Side-chain changes in an antibody Fv modelled against a pentapeptide repeat protein

A tyrosine, flanked by aliphatic and acidic side chains, marked the loop surface that an antibody Fv was modelled to occupy on a pentapeptide repeat-containing protein from Bacteroidia. All structures and binding effects described here were predicted by computation, and none was measured in a laboratory.

Target sequence: MMKHMIEQENDNEIFQQVDFSKEQLAGCEFIECRFVNCSFSASDLTDTDFLDCSFEDCDFTLVKLNATGLKDVCFKRCKLMGFDFTLCSDFLFQVEFDVCQLDYALFTKKKMKKTTFRQCSLVECDFTECQLTESVFDDCILTGSTFYRSGLTKADFRTAIGFSIDPDQNHLKKARFSQAGLAGLLEKYDLRIEA

Starting Fv: VH: QVQLQESGAELMKPGASVKLSCKTSGYDSEGYIMEWLKQRPGHGLEWVGEIFSYLGKTKYNEKFKGRATFTADTSSNMAYMQLSSLTTEDSAIYYCARLDLFQDKRIDYWGQGTSVTVSS VL: DIVMTQSPSSLSVSAGEKVTLSCKSSQSLLFGGFGYNGLAWYQQKPGQAPKLLIYGASIRFSGVPDRFTGSGSGTDFTLTISSVQAEDLAVYYCQNNLPTPFTFGAGTKLELK

Predicted structure:
């Protein structure tokens, strides 16, 4: 067991290779902390607040979330499969993802304007009623993900693959697509698209 | 030892409903996705849908939407599939199977199958 | 829905022979940024449930003999049995396991002469 001093408030700390799955993190605050190769798997993050934190190579599978604060947080190479962002506090919510596994994650009704997803797996995610104005899906796989009544004005899908987005059910004004990706806007019609 | 034990064979009339059970042991069922699959002789395997108890979410193959319902009781390690408005086309072997989302979305362990026969 | 096409539908071989089973998907199963293929192979012996052989197109599941090898990428995949044994008599299914709905090939039945 790696022992690390976890305080009620933690400022400008670096946590390396810590197993938080056995720690009581509920109600803790982390400000300007960096987490590297840490496990949060199955941990309780109820009322836990992360402000200006970064996570690299961290495991968040099966976390318990309730009013969890993610305020200007960066995730790089993290396991976030099944992460329910709808249980995170809306107050100052802002996240960024780089090379993350986000399959089955829930983003329903989140305010995520100008959010960047870079090289993420976003298979079977729920973006229903998500506000994604000017968000970027750079080299992301979106197969099976739901976009319904989503705010996608100026959102960038030029390098995204596998999306299915009904233009009649979403706000796509000035959204960017590659020519090859346009078929993803037409899936409800079950077209035969031929070379 | 991971085990999925399914309920016994069912003989049904058209228009009825059937509720199949899958008892799990050897793992924490809340943390895994339960898949339900149908196999008819000559028609191969069809995915019916799935339930992810951790998120409280279900997904159904469109062919079964409105007729299939999945529930789970993780405290008793039980998963259920109810299929309504049965026809003879629903006569099949039904499997429950475990999907490990966290290890490359693999369906690694299967129940032994429950035979459902629908005849007038 | 992704259509999975298997060939041949059946195959009769002598014990000890090498066999190659083909599976093709109607769409690429490769996620370009990760190099992962959402393709699995299952073995189903008569009267039994399917058993997982291969996932990720090429990764052998625990306890599967090394004579079973999965290969391929994108839309074209193969399962190779390097030296067929009597216990390998089964139907073999490929499956798309990246997006739902999960879809299966029609199967290849392997028989011994």
């Amino acid at each position: 067991m790696m022992k690390h001093m976890i305080e009620q408030e933690n400022d400008n700390e670096i946590f390396q290779q810590v197993d938080f799955s056995k720690e009581q993190l509920a109600g803790c605050e982390f400000i300007e902390c960096r987490f590297v190769n840490c496990s949060f798997s199955a941990s309780d993050l109820t009322d836990t607040d992360f402000l200006d934190c970064s996570f690299e190579d961290c495991d968040f599978t099966l976390v318990k979330l309730n009013a969890t604060g993610l305020k200007d947080v960066c995730f790089k190479r993290c396991k976030l499969m099944g992460f329910d962002f709808t249980l995170c506090s809306d107050f100052l919510f802002q996240v960024e993802f780089d090379v993350c596994q986000l399959d089955y994650a829930l983003f329903t009704k989140k305010k995520m304007k100008k959010t960047t997803f870079r090289q993420c797996s976003l298979v079977e995610c729920d973006f229903t009623e998500c506000q994604l104005t000017e968000s970027v899906f750079d080299d992301c796989i979106l197969t099976g993900s739901t976009f319904y009544r989503s705010g996608l004005t100026k959102a960038d899908f030029r390098t995204a693959i596998g999306f299915s987005i009904d233009p009649d059910q979403n706000h796509l004004k000035k959204a960017r697509f590659s020519q090859a990706g346009l078929a993803g806007l037409l899936e409800k019609y079950d077209l035969r698209i031929e070379a | 030892q991971v085990q999925l034990q399914e309920s016994g064979a069912e003989l049904m009339k058209p228009g009825a409903s059937v509720k199949l059970s899958c008892k799990t042991s050897g793992y924490d069922s809340e943390g895994y996705i339960m898949e339900w699959l149908k196999q008819r002789p000559g028609h191969g395997l069809e995915w019916v849908g799935e339930i992810f108890s951790y998120l409280g979410k279900t997904k159904y193959n469109e062919k079964f939407k409105g007729r299939a319902t999945f529930t789970a009781d993780t405290s008793s390690n039980m998963a259920y599939m109810q299929l309504s408005s049965l026809t003879t086309e629903d006569s099949a072997i039904y499997y429950c199977a475990r999907l490990d989302l966290f290890q490359d979305k693999r369906i690694d362990y299967w129940g032994q199958g429950t035979s459902v026969t629908v005849s007038s | 829905d992704i259509v999975m096409t298997q060939s041949p539908s059946s195959l009769s071989v002598s014990a000890g022979e090498k066999v190659t089973l083909s599976c093709k998907s109607s769409q690429s199963l490769l996620f370009g940024g990760f190099g992962y293929n959402g393709l699995a192979w299952y073995q189903q012996k008569p009267g039994q449930a399917p058993k997982l052989l291969i996932y990720g197109a090429s990764i052998r599941f625990s306890g599967v003999p090394d004579r079973f090898t999965g290969s391929g990428s994108g839309t074209d995949f193969t399962l190779t049995i390097s030296s067929v044994q009597a216990e390998d008599l089964a139907v073999y299914y490929c499956q798309n396991n990246l997006p739902t709905p999960f879809t299966f090939g029609a199967g290849t039945k392997l028989e011994l002469k």

The prefixes H: and L: denote the heavy and light chains, and unprefixed residues belong to the target. Numbering ran sequentially along each chain and followed no antibody scheme. Each design was compared with the parent sequence, meaning the best obtained up to that point.

In the starting model, Tyr104 lay against H:Ile33 and H:Leu101 and formed a hydrogen bond with H:Glu50. H:Tyr54, H:Leu55 and H:Phe102 covered the neighbouring surface from Thr61, Leu62 and Val63 across to Leu106. H:Lys59 and L:Thr100 engaged Glu124, while nonpolar light-chain residues reached Val123, Ile141 and Thr143.

1. H:K57R with L:F31M was predicted to be beneficial. In CDR-H2, H:Lys57 had touched Leu106 and formed a salt bridge with Asp126, whereas the arginine lay against Tyr104 and paired with Glu124. A flat, cationic guanidinium group can suit both an aromatic ring and a carboxylate. In CDR-L1, methionine preserved the phenylalanine's nonpolar contact with Ile141. Their separate contributions were unresolved, and both changes entered the parent sequence.

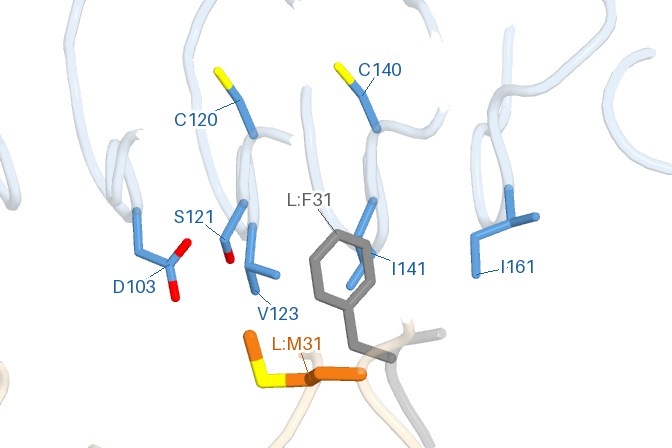
L:F31M is shown near Ser121, Val123 and Ile141, with the old side chain in gray, the new one in orange and target residues in blue. Dashes in these pictures mark polar contacts in a single prediction; a bond that most other predictions lack is treated as absent in the text.

2. The design carrying H:L55N and H:K59A ranked far lower. H:Leu55 had rested against Gly82 and Leu106, but the polar asparagine only grazed Leu106. Alanine could not maintain the salt bridge from H:Lys59 to Glu124, and H:Glu50 now sat close to that acid. The lysine may therefore have been buffering neighbouring negative charges. Both changes were discarded.

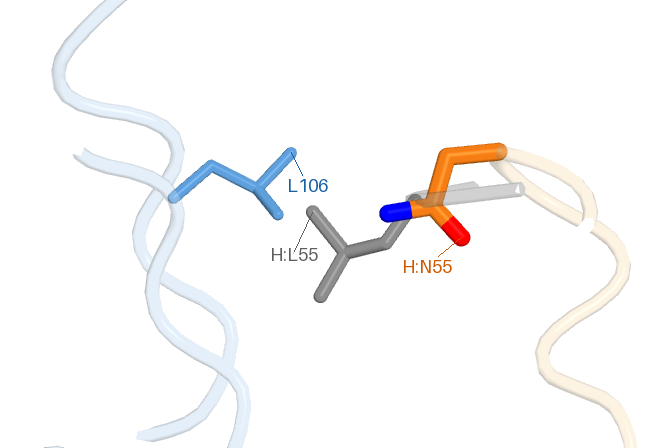
H:L55N is shown beside Leu106, with the old binder superposed on the new pose.

3. Combining H:E50N and H:R57E was predicted to weaken binding. The shorter asparagine lost the hydrogen bond to Tyr104 and found no stable partner. The glutamate touched Leu106 but gave up the arginine's contacts with Tyr104 and Glu124. An anion was probably ill suited to this acidic region, although the lost hydrogen bond could also have been responsible.

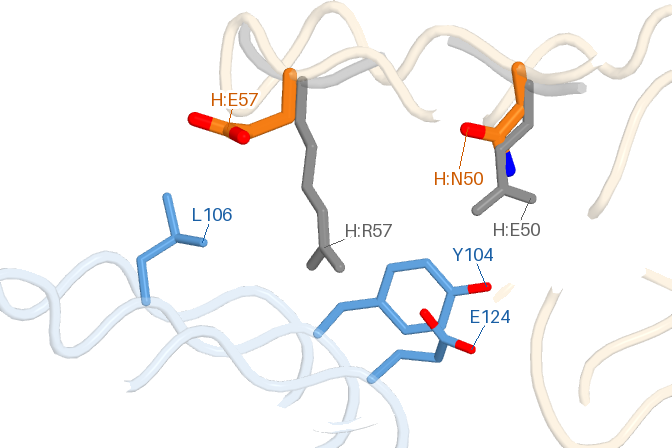
H:R57E and H:E50N are shown with Tyr104, Leu106 and Glu124.

4. H:Y54M together with L:G32S was predicted to be strongly deleterious. In CDR-H2, H:Tyr54 had covered Leu62 and Val63 and formed a hydrogen bond with the Val63 backbone. Methionine, lacking both ring and hydroxyl, only brushed Leu62 and Gly82. The serine remained as marginal to Ile141 as the glycine had been, so loss of the tyrosine seemed the likelier cause.

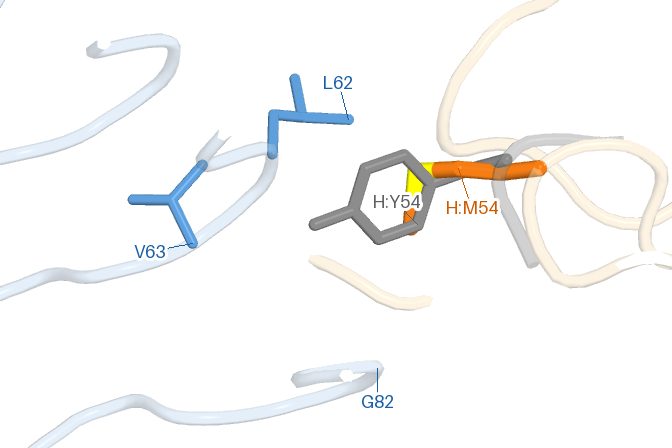
H:Y54M is shown with Leu62, Val63 and Gly82.

5. With H:S29F and L:P99A, the Fv was predicted to bind more tightly. Neither serine nor phenylalanine at this CDR-H1 position engaged the target consistently, and alanine in CDR-L3 retained the proline's contact with Thr143. Elsewhere, H:Arg57 gained Leu106 but lost its salt bridge to Glu124, and L:Leu98 left Val123. These contacts did not explain the improvement. Both changes were carried into the parent sequence.

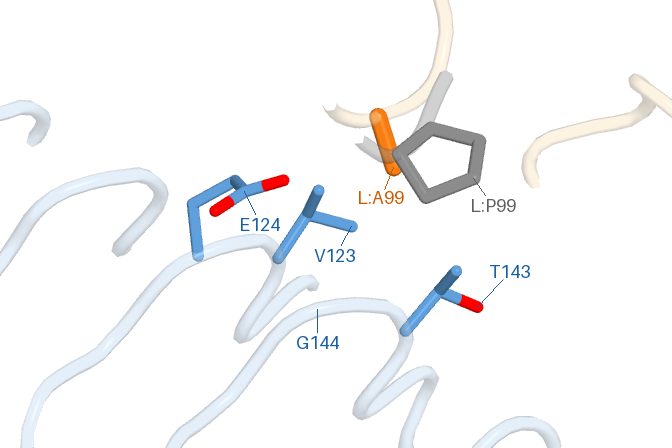
L:P99A is shown with Val123, Glu124, Thr143 and Gly144.

6. The pairing of H:Y54R and H:F102Y ranked lower. Arginine formed hydrogen bonds with the backbones of Val63 and Gly82 but lost the tyrosine's packing against Leu62 and Val63. In CDR-H3, the new tyrosine kept the phenylalanine's contacts with Thr61 and Leu62 but not Met81. Both changes added polarity over a largely hydrophobic patch, where hydrogen bonding apparently did not compensate for lost packing.

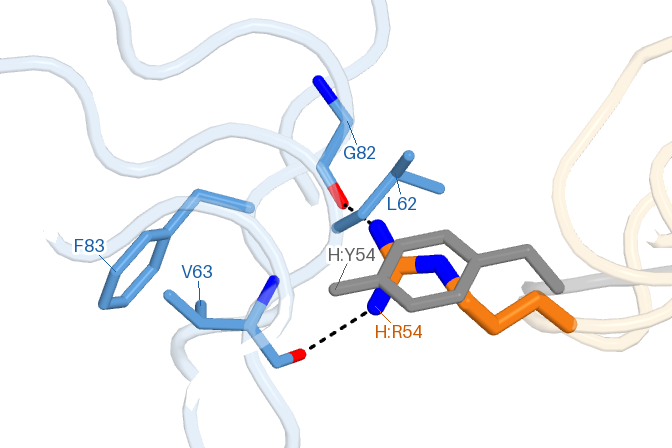
H:Y54R is shown with Leu62, Val63, Gly82 and Phe83.

7. A large loss of affinity was predicted for H:G31R with H:F52M. The original glycine and phenylalanine had only skimmed Leu62 and Tyr104, respectively, and their replacements made fuller contact with those residues. However, H:Tyr54 lost its packing against Val63, and L:Phe34 left Cys120. The new contacts may have come at the expense of the fit of neighbouring loops.

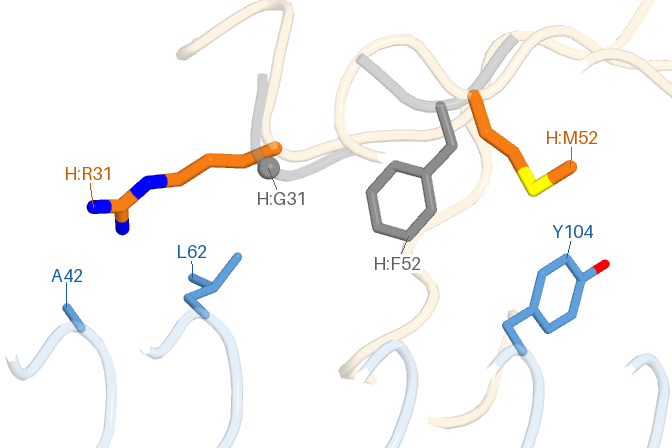
H:G31R and H:F52M are shown with Ala42, Leu62 and Tyr104.

8. H:Y54R combined with L:G33Y was predicted to bind more weakly. Arginine retained the tyrosine's Leu62 contact and backbone hydrogen bond, but not its packing against Val63. The light-chain tyrosine reached Gln119, where glycine had made no lasting contact, and H:Arg57 shifted from Leu106 back to Tyr104 and Glu124. These additions evidently did not offset the cost, plausibly that of removing the H:Tyr54 ring.

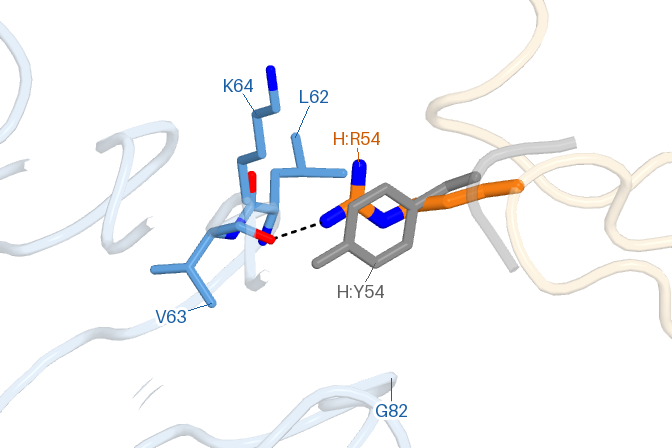
H:Y54R is shown with Leu62, Val63, Lys64 and Gly82.

9. When H:Y54R was accompanied by L:G32P, the design ranked much lower. Arginine touched Leu62 and formed hydrogen bonds with the Leu62 and Val63 backbones, again without packing against Val63. Proline met Ile141 and Ile161, where glycine had only grazed Ile141. The deficit exceeded those of the other H:Y54R designs, suggesting that CDR-L1 needed the backbone freedom of glycine, a reading also consistent with design 4.

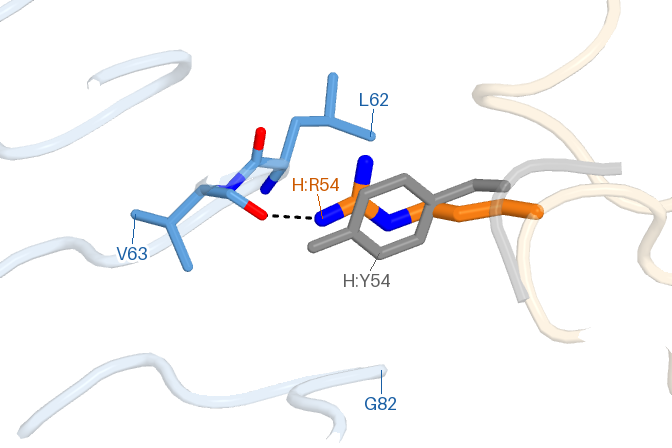
H:Y54R is shown with Leu62, Val63 and Gly82.

10. H:G31A with L:M31I was predicted to be roughly neutral. Alanine made firmer contact with Leu62 than glycine had, while the shorter, branched isoleucine only brushed Ser121 and Ile141, loosening the methionine's contact with the latter. A small gain and a small loss may have cancelled, or neither may have mattered. The parent sequence was retained.

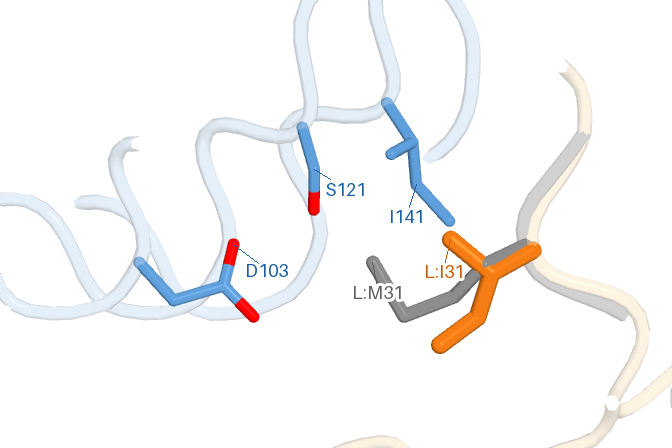
L:M31I is shown with Asp103, Ser121 and Ile141.

11. The changes H:F102Y and L:A99G were together predicted to be deleterious. This time the tyrosine kept Thr61 and Met81 but lost Leu62, so in neither design did it reproduce the phenylalanine's full footprint. Glycine, lacking alanine's methyl group, made only glancing contact with Thr143. Packing also lapsed between H:Tyr54 and Val63 and between H:Leu101 and Met81, suggesting a generally looser fit.

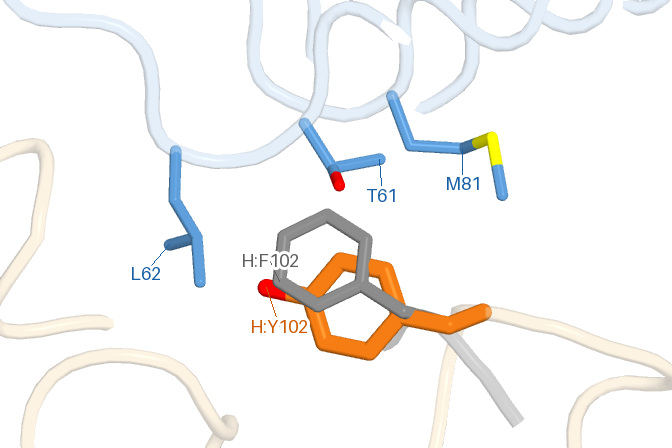
H:F102Y is shown with Thr61, Leu62 and Met81.

12. H:G31V with L:A99K ranked far below the parent sequence. Valine pressed against Leu62, and lysine kept the Thr143 contact while adding Gly144 and a salt bridge to Glu187. Meanwhile, packing was lost between H:Glu50 and Tyr104 and between H:Tyr54 and Val63. Taken with designs 7 and 10, this suggested that H:Gly31 could accommodate a methyl group but little more, although the lysine may also have contributed.

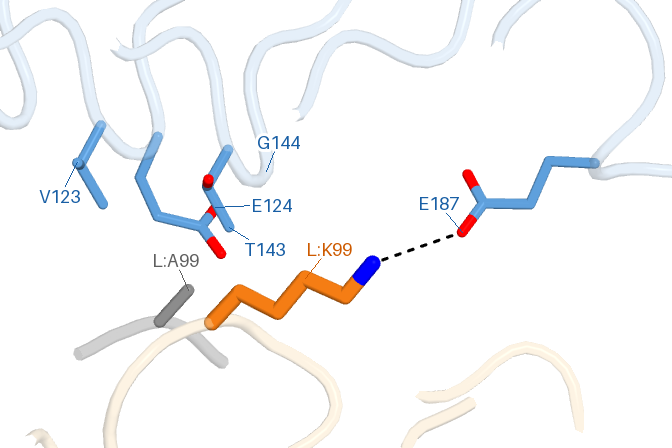
L:A99K is shown with Glu124, Thr143, Gly144 and Glu187.

13. Much weaker binding was predicted for H:K59S with H:L101I. Serine, like alanine in design 2, could not replace the lysine's salt bridge to Glu124. In CDR-H3, H:Leu101 had spanned Met81 and Tyr104, whereas isoleucine reached only Met81. Branching closer to the backbone probably altered the fit, so hydrophobicity alone may not have sufficed there.

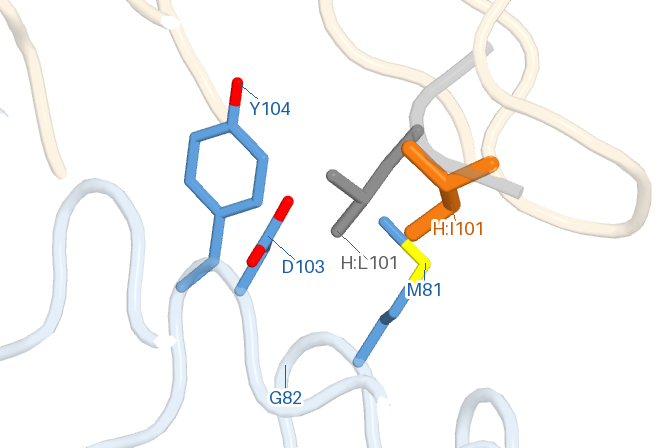
H:L101I is shown with Met81, Gly82, Asp103 and Tyr104.

14. H:F52L and H:L101E in combination were predicted to be severely deleterious. The complex could not be modelled reliably, so no new contacts were assigned. In the parent sequence, H:Phe52 had grazed Tyr104 and H:Leu101 had lain against Met81 and Tyr104. A carboxylate in that nonpolar niche, near Asp103, would be expected to be costly, though the missing aromatic ring may also have mattered.

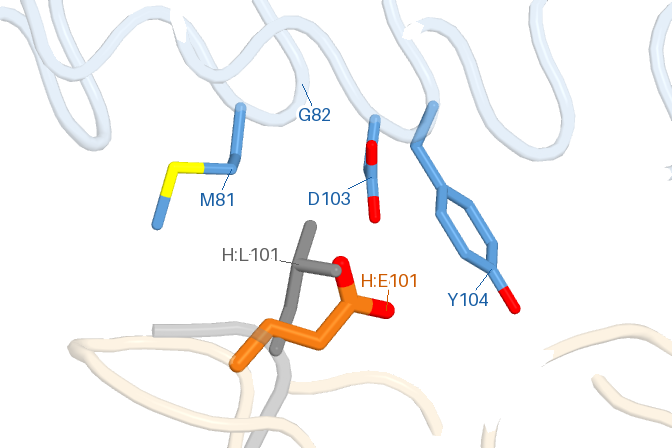
H:L101E is shown with Met81, Gly82, Asp103 and Tyr104, with the variant superposed on the earlier design's pose.

Design 5 was the best overall, carrying H:S29F, H:K57R, L:F31M and L:P99A. It ranked far higher than the starting Fv, and its interface was predicted with confidence. That model also included a salt bridge between the unchanged H:Lys105 and Asp103.

Final Fv: VH: QVQLQESGAELMKPGASVKLSCKTSGYDFEGYIMEWLKQRPGHGLEWVGEIFSYLGRTKYNEKFKGRATFTADTSSNMAYMQLSSLTTEDSAIYYCARLDLFQDKRIDYWGQGTSVTVSS VL: DIVMTQSPSSLSVSAGEKVTLSCKSSQSLLMGGFGYNGLAWYQQKPGQAPKLLIYGASIRFSGVPDRFTGSGSGTDFTLTISSVQAEDLAVYYCQNNLATPFTFGAGTKLELK

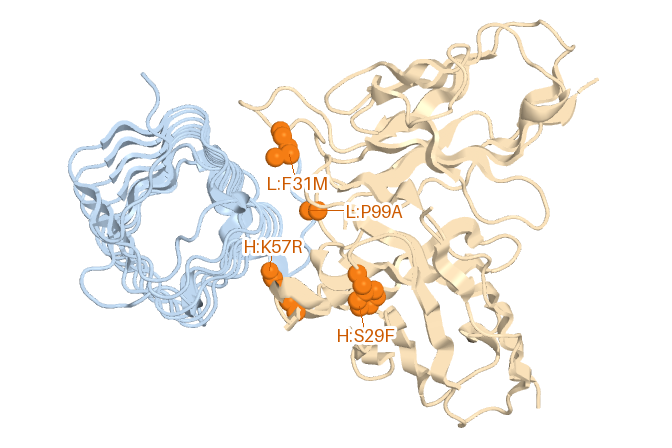
The whole final complex is shown with the target in pale blue, the binder in pale orange and the side chains that differ from the start as orange spheres.

Because changes were made in pairs, the preferences of individual positions remained inferences. The predictions favored a closely fitted nonpolar surface over Leu62, Val63, Met81, Tyr104 and Leu106. This was supplied by H:Tyr54, with its ring and hydrogen bond to the target backbone, together with H:Ile33, H:Leu55, H:Leu101 and H:Phe102. They also favored H:Glu50 as a hydrogen-bond partner for Tyr104, H:Lys59 and L:Thr100 against Glu124, and a cationic side chain at H:57. On the light chain, methionine at L:31 suited Ile141, and alanine at L:99 suited Thr143.

The predictions disfavored added polarity over the hydrophobic patch, loss of positive charge near Glu124, side chains larger than alanine at H:31, and replacement of H:Phe52 or L:Gly32. New peripheral contacts, even a salt bridge, did not rescue designs in which the central packing had loosened.